# Antibody Fv variants against the HRDC domain of Drosophila Exosome complex component 10 homolog

Target, the HRDC domain of Exosome complex component 10 homolog from Drosophila melanogaster: DNRQLYALRGIFEWRDATARSEDESYGYVLPNHMMLQIAESLPREMQGILACCNPIPPLVRQQLHTLHQIVLKARDQPLVK

Starting Fv, with heavy (HC) and light (LC) chains each numbered sequentially: VH: QVQLQQWGAGLLKPSETLSLTCAVYGGSFSGYLLSWIRQPPGKGLEWIGEIIQGETTNYNPSLKSRVTMSVDTSKNQFSLKVSSVTAADTAVYFCARYSYFKPDDDVWGKGTTVTVSS VL: QSVLTQPPSASGTPGQRVSISCSGSSSIMGSGLVWWYQQLPGTAPKLLIFFDDLRPSGVPDRFSGSKSGTSASLAISGLRSEDEADYYCAAHSLRLLTTVFGTGTKVTVL

Here is the predicted structure of the unmutated complex.
Amino acid sequence: DNRQLYALRGIFEWRDATARSEDESYGYVLPNHMMLQIAESLPREMQGILACCNPIPPLVRQQLHTLHQIVLKARDQPLVK
Amino acid sequence: QVQLQQWGAGLLKPSETLSLTCAVYGGSFSGYLLSWIRQPPGKGLEWIGEIIQGETTNYNPSLKSRVTMSVDTSKNQFSLKVSSVTAADTAVYFCARYSYFKPDDDVWGKGTTVTVSS
Amino acid sequence: QSVLTQPPSASGTPGQRVSISCSGSSSIMGSGLVWWYQQLPGTAPKLLIFFDDLRPSGVPDRFSGSKSGTSASLAISGLRSEDEADYYCAAHSLRLLTTVFGTGTKVTVL
Repeated sequence: DNRQLYALRGIFEWRDATARSEDESYGYVLPNHMMLQIAESLPREMQGILACCNPIPPLVRQQLHTLHQIVLKARDQPLVK
Repeated sequence: QVQLQQWGAGLLKPSETLSLTCAVYGGSFSGYLLSWIRQPPGKGLEWIGEIIQGETTNYNPSLKSRVTMSVDTSKNQFSLKVSSVTAADTAVYFCARYSYFKPDDDVWGKGTTVTVSS
Repeated sequence: QSVLTQPPSASGTPGQRVSISCSGSSSIMGSGLVWWYQQLPGTAPKLLIFFDDLRPSGVPDRFSGSKSGTSASLAISGLRSEDEADYYCAAHSLRLLTTVFGTGTKVTVL
């Protein structure tokens, strides 16, 4: 649904910005399969984000609140048919 | 199992408007991206545009001035119009339904050959 | 029109590994996710790789994808005669909301 795509774009933008600021690869910040799983599941809680990550990337753990806010903002989008 | 069937006029004269329609059978297009792609004879694929249902329609910038896409949800159909055609618009035109999240649901129509005569 | 650059051809003998590159601008490749398609003669393209390096169910694991910077690659290991086809990359830019296809690579099995 549109909320999942909204989350995917937000997480992608976060990863891109974080990779640049930390001088790290995209895969180190957040591998693609984890990003896809977070956006698809739209976890309501921070623990749900961590459940999509095995092993948990260090920068995800460090910025978990930021990621959680991105997901919550996506969850608040109006559903579109 | 899900199939895309496409149709429209295959032979056009310069300056006419190309009109193609694509129907989804055995499934829906809710939550999917709906796109048109063309392939001139002996050449590569060119993205024309896509509809994110309920959101926006995005077009190839080089074609944007001549292209219109639309959707009819009651019929499970989406359409492409290309105005002011020339010989450069001669191609096989494909419709496709895809998703960033569900790769196994990627499905393409079989293509419609469009020829713009002299 | 933006386009992703691929080599026009690649070849190998059965059992070999063949790699196909795909490169583009940072505005497309840096902000985009890469899909790979196989097109057999006279047919519509079929998805092989999505999201840079993920494989749909039913696609053999001898097909793999990768992306680094503005360059992506499709690798075919254990090359078979049925792999003879045209291969296209496509970048879906989440920032620009556009899709750009590559120029295509014809793979020949010797």

Nothing here is assayed: all structures and effects on binding are model predictions.

## HC Q to N at position 53

This variant models Q to N at position 53 of the HC, which appears to impair binding slightly. In the parent, this CDR-H2 glutamine rests against target K81 and hydrogen bonds to its backbone. Asparagine, one methylene shorter, lies against target N2 and V80 instead. The lost bond may explain the small cost, though LC F51 also loses contact with target M35. The parent stays.

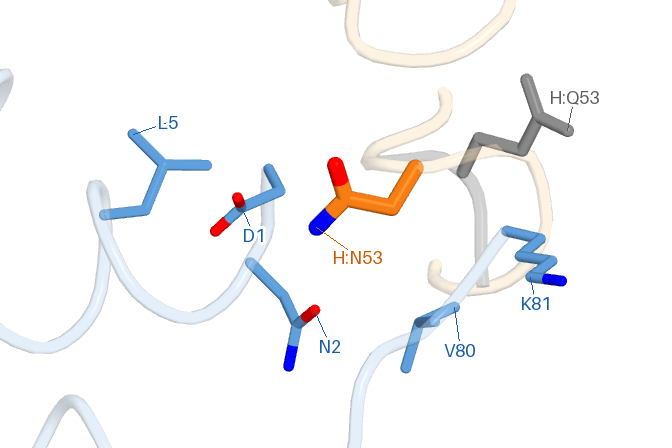
HC Q to N at position 53, with the old side chain gray, the new one orange, and target D1, N2, L5, V80 and K81 blue. Throughout, dashed lines are the polar contacts of just the one model drawn; only those that persist from model to model count as bonds in the text.

## LC R to K at position 95

Evaluated next is R to K at position 95 of the LC, and this binder is predicted to bind about as strongly as the parent. The CDR-L3 arginine forms a salt bridge with target E13, whereas lysine only grazes target R9. That particular bridge seems dispensable, at least while the side chain remains long and positive. The substitution is not kept.

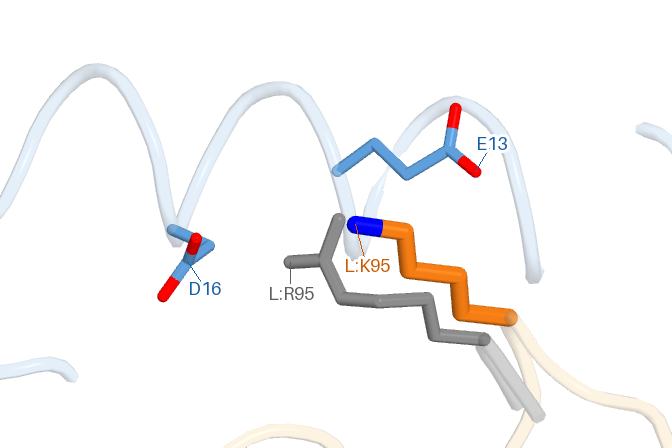
LC R to K at position 95, with target E13 and D16.

## LC G to A at position 30

With G to A at position 30 of the LC, predicted binding improves. Both residues hydrogen bond to target Y26 through their backbone, so the contacts do not explain the gain. Alanine could make CDR-L1 less flexible, but that is conjecture. This variant becomes the parent.

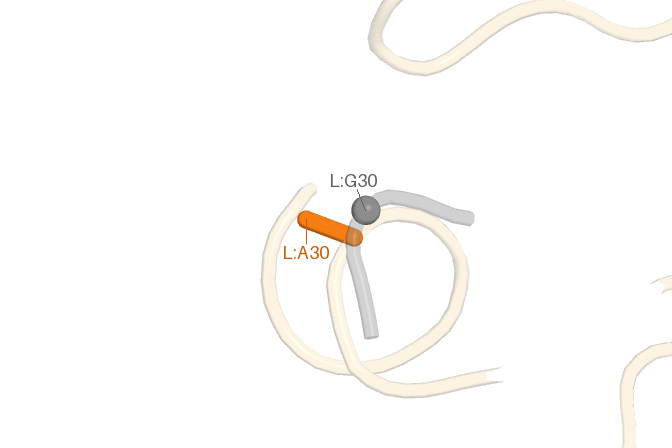
LC G to A at position 30, with no target residue near enough to draw.

## HC F to L at position 29 and G to D at position 31

Carrying F to L at position 29 and G to D at position 31 of the HC, the Fv is expected to be a stronger binder than the parent. Both sit in CDR-H1. Position 29 has no steady target contact before or after, while HC D31 reaches target D1, which glycine does not. The backbone bond from LC A30 to target Y26 is lost. The added contact may help, but its effect cannot be separated from that of HC L29. Both substitutions are carried forward.

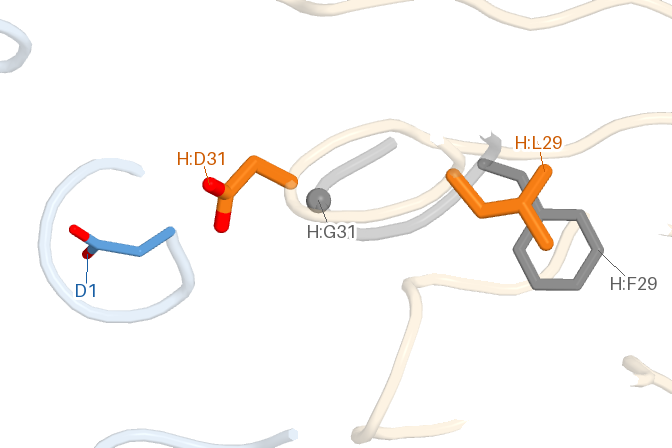
HC G to D at position 31 and F to L at position 29, with target D1.

## LC R to I at position 95

Modeled here is R to I at position 95 of the LC, and it appears to impair binding. In the current parent the arginine only brushes target R9. Isoleucine makes similarly faint contact with target R9 and E13, and neighboring LC L94 loses its contact with R9. Since lysine is tolerated, a plausible reading is that this charged stretch of target helix suits a flexible cation better than a branched hydrocarbon. The parent stays.

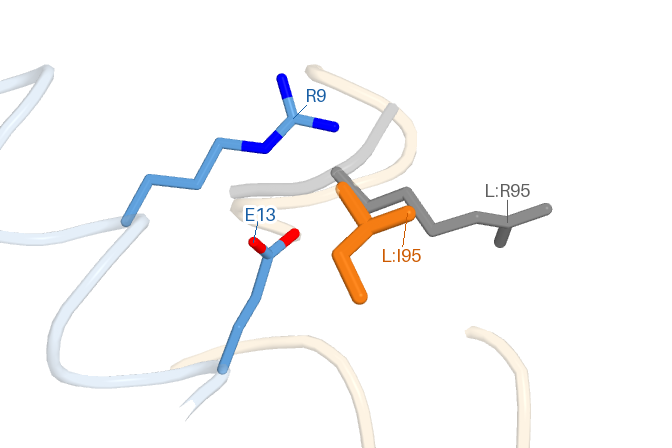
LC R to I at position 95, with target R9 and E13.

## HC G to M at position 54

On evaluation, G to M at position 54 of the HC gives about the same predicted binding as the parent. This CDR-H2 glycine skims target V80 and K81, and methionine only skims K81. The larger side chain apparently finds nowhere to bury itself at the end of the target chain. It is not kept.

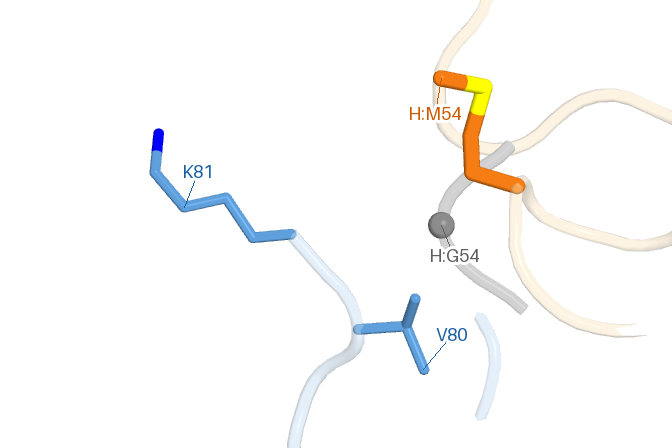
HC G to M at position 54, with target V80 and K81.

## HC D to Y at position 31 and LC D to S at position 53

With D to Y at position 31 of the HC and D to S at position 53 of the LC, computed binding suffers. The tyrosine keeps the contact with target D1, leans on target V80 and hydrogen bonds to its backbone. In CDR-L2, serine gives up the hydrogen bond that aspartate makes to target N32. HC Y100 also loses contact with target L5. Gains at the target's termini may not repay losses on its helices, though neither substitution can be blamed alone. Both are dropped.

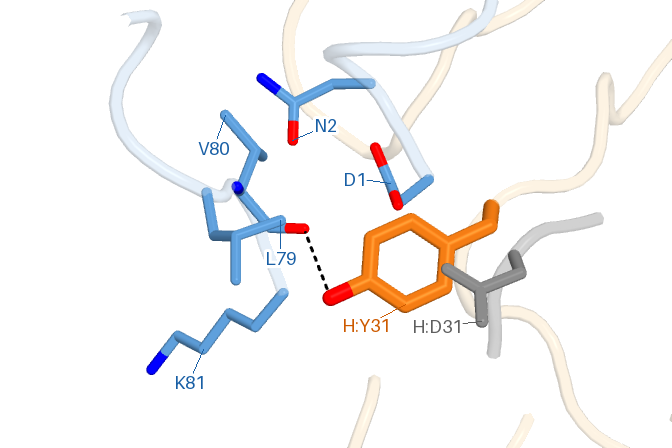
HC D to Y at position 31, with target D1, N2, L79, V80 and K81.

## HC D to F at position 106 and LC R to I at position 95

Carrying D to F at position 106 of the HC and R to I at position 95 of the LC, the Fv is predicted to be a far weaker binder than the parent. Isoleucine now lies against target F12 and D16, placing a nonpolar group beside a carboxylate. LC F50, D53 and L94 lose their respective contacts with target L36, N32 and R9.

HC position 106, in CDR-H3, has no steady target contact with either side chain. Because the isoleucine alone costs less, the phenylalanine probably adds harm indirectly, perhaps by altering the loop's shape. The parent stays.

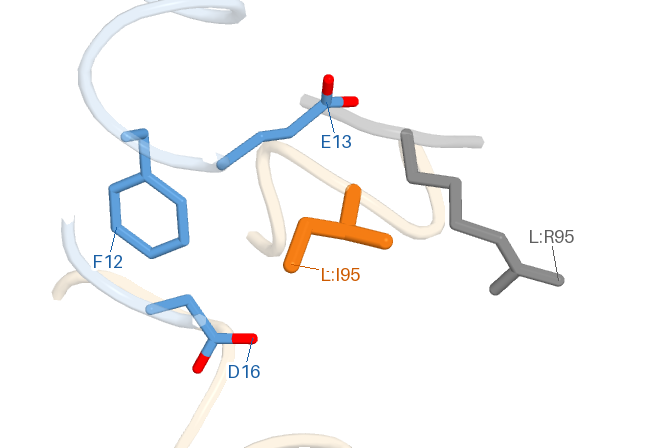
LC R to I at position 95, with target F12, E13 and D16.

## HC T to P at position 57 and LC H to Q at position 92

This variant models T to P at position 57 of the HC with H to Q at position 92 of the LC, and the pair appears to enhance binding slightly. Neither site, in CDR-H2 and CDR-L3 respectively, steadily contacts the target before or after. Elsewhere LC F51 settles against target N32, LC D53 loses its bond to that residue, and LC R95 comes near the like charge of target R20. These mixed shifts do not explain the gain. Both substitutions enter the parent.

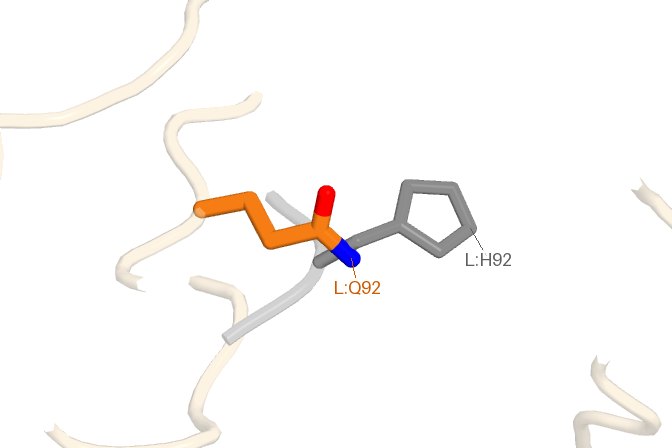
LC H to Q at position 92, with no target residue near enough to draw.

## LC T to V at position 98

Evaluated here is T to V at position 98 of the LC, and this binder is computed to bind about as strongly as the parent. The substitution exchanges a hydroxyl for a methyl in CDR-L3. Neither residue steadily engages the target, and their similar shapes may be why little changes. The parent keeps threonine.

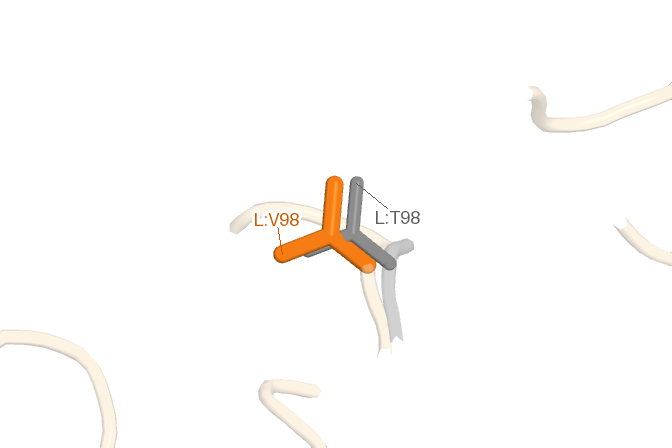
LC T to V at position 98, with no target residue near enough to draw.

## HC D to N at position 31 and LC A to G at position 30

With D to N at position 31 of the HC and A to G at position 30 of the LC, predicted binding is essentially unaffected. Asparagine keeps the contact with target D1 and adds a hydrogen bond to the backbone of target N2. Glycine, like alanine in this parent, only grazes target Y26. The negative charge at HC position 31 may be unnecessary, although a gain there could mask a cost of losing alanine. Neither substitution is kept.

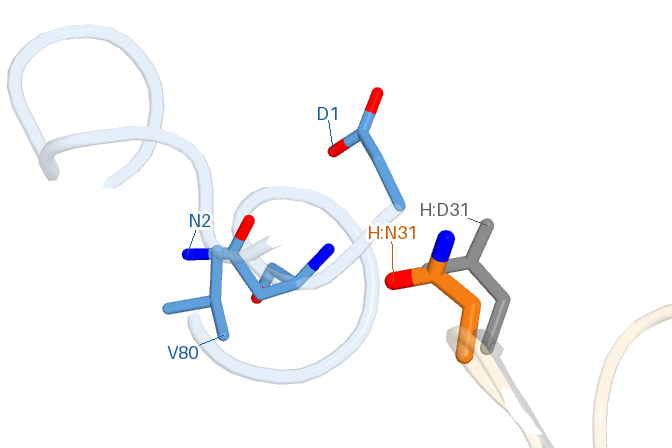
HC D to N at position 31, with target D1, N2 and V80.

## HC Y to I at position 100 and LC L to I at position 33

Carrying Y to I at position 100 of the HC and L to I at position 33 of the LC, the Fv is expected to be a weaker binder than the parent. The CDR-H3 tyrosine lies across target L5 and L8, whereas isoleucine scarcely reaches those leucines or target L36. In CDR-L1, LC I33 preserves the leucine's contact with target F12. The salt bridge from HC E55 to target R9 and the bond from LC D52 to target N32 disappear. Losing the broad ring is a plausible cause, but the pair does not isolate it. The parent stays.

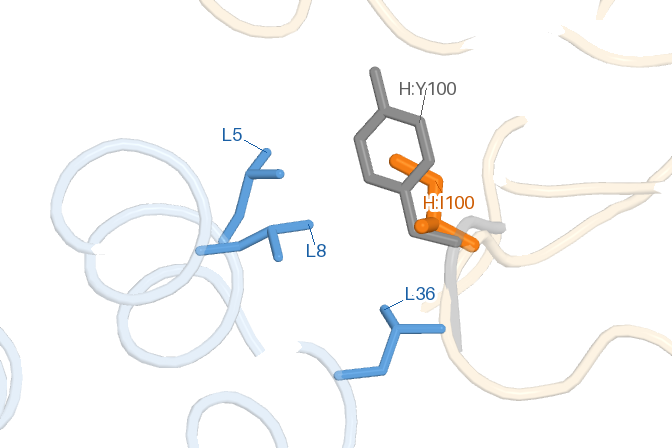
HC Y to I at position 100, with target L5, L8 and L36.

## LC F to Q at position 51

Modeled in this case is F to Q at position 51 of the LC, and it appears to impair binding severely. The CDR-L2 phenylalanine nestles against target N32, M35 and L36, and its backbone hydrogen bonds to N32. With glutamine, the Fv cannot be placed reliably on the target, so new contacts cannot be read. A polar amide is probably a poor replacement for a ring on this largely nonpolar patch. Phenylalanine stays.

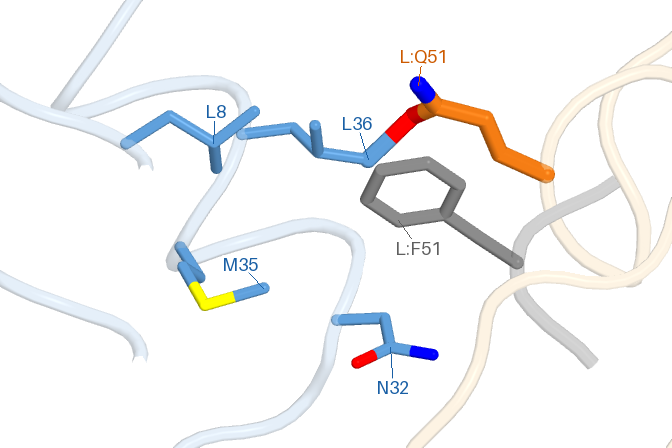
LC F to Q at position 51, with target L8, N32, M35 and L36.

## HC Y to T at position 100 and LC S to W at position 31

Evaluated together, Y to T at position 100 of the HC and S to W at position 31 of the LC give far weaker predicted binding than the parent. In the parent, the tyrosine covers target L5 and L8, and the CDR-L1 serine sits against target Y26. The variant yields no trustworthy binding geometry. Threonine, like isoleucine, may be too small to cover the leucines, and tryptophan may be too bulky for its site, but their shares are unknown. Both are dropped.

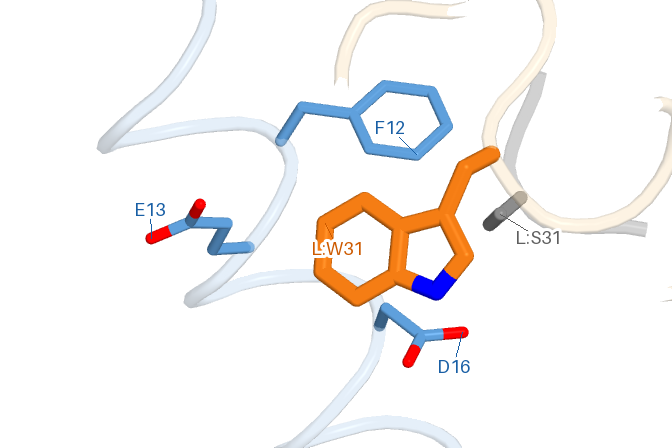
LC S to W at position 31, with the old binder laid onto the new pose and target F12, E13 and D16 drawn.

## HC Q to N at position 53 and LC A to G at position 30

With Q to N at position 53 of the HC and A to G at position 30 of the LC, modeled binding is about unchanged. This time asparagine retains the hydrogen bond to the backbone of target K81, which may be why its earlier slight cost is not seen. LC position 30 stays in faint contact with target Y26, and alanine's early benefit may depend on the surrounding sequence. The parent stays.

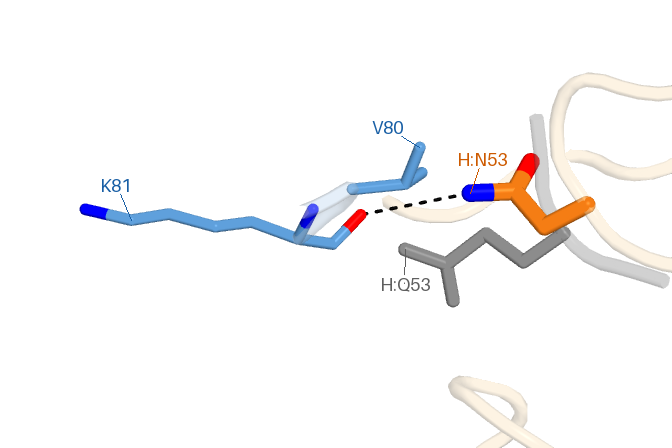
HC Q to N at position 53, with target V80 and K81.

## Final design

The best design overall is predicted to bind far better than the start, with moderate confidence in its interface. Its HC carries F to L at position 29, G to D at position 31 and T to P at position 57. Its LC carries G to A at position 30 and H to Q at position 92.

Final Fv: VH: QVQLQQWGAGLLKPSETLSLTCAVYGGSLSDYLLSWIRQPPGKGLEWIGEIIQGETPNYNPSLKSRVTMSVDTSKNQFSLKVSSVTAADTAVYFCARYSYFKPDDDVWGKGTTVTVSS VL: QSVLTQPPSASGTPGQRVSISCSGSSSIMASGLVWWYQQLPGTAPKLLIFFDDLRPSGVPDRFSGSKSGTSASLAISGLRSEDEADYYCAAQSLRLLTTVFGTGTKVTVL

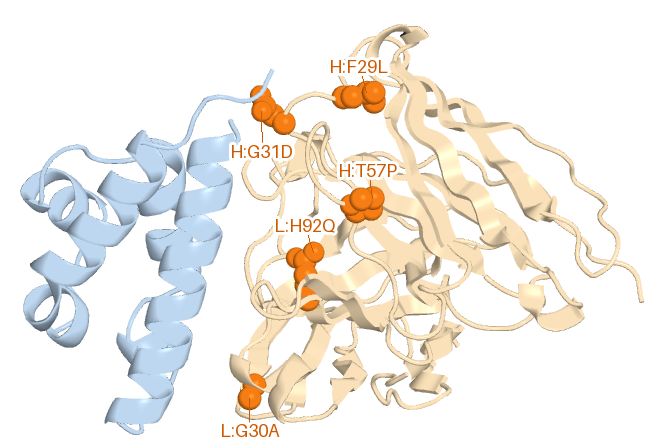
The final complex, with the target pale blue, the binder pale orange, and side chains that differ from the start as orange spheres.

## What this target wants from a binder

The predictions favor aromatic rings against the target's nonpolar helical surface. The evidence is clearest for LC F51 on target M35 and L36, while HC Y100 on target L5 and L8 is supported only by paired substitutions. HC F101 also covers target L8, L36 and A39, but is never varied. LC L33 and L94 supply aliphatic contact with target F12.

Around this core, the models favor polar side chains: LC D52 bonds to target N32, HC E55 pairs with target R9, and an amide at HC position 53 reaches the backbone of target K81. LC position 95, near target E13 and D16, does best with arginine or lysine among the residues tried. The predicted gains come from substitutions at the rim or outside the interface that leave the core residues in place.

The predictions argue against replacing the core rings with smaller or polar side chains, and against isoleucine at LC position 95. Less certainly, since they appear only in pairs, bulky aromatics are best avoided at HC positions 31 and 106 and LC position 31.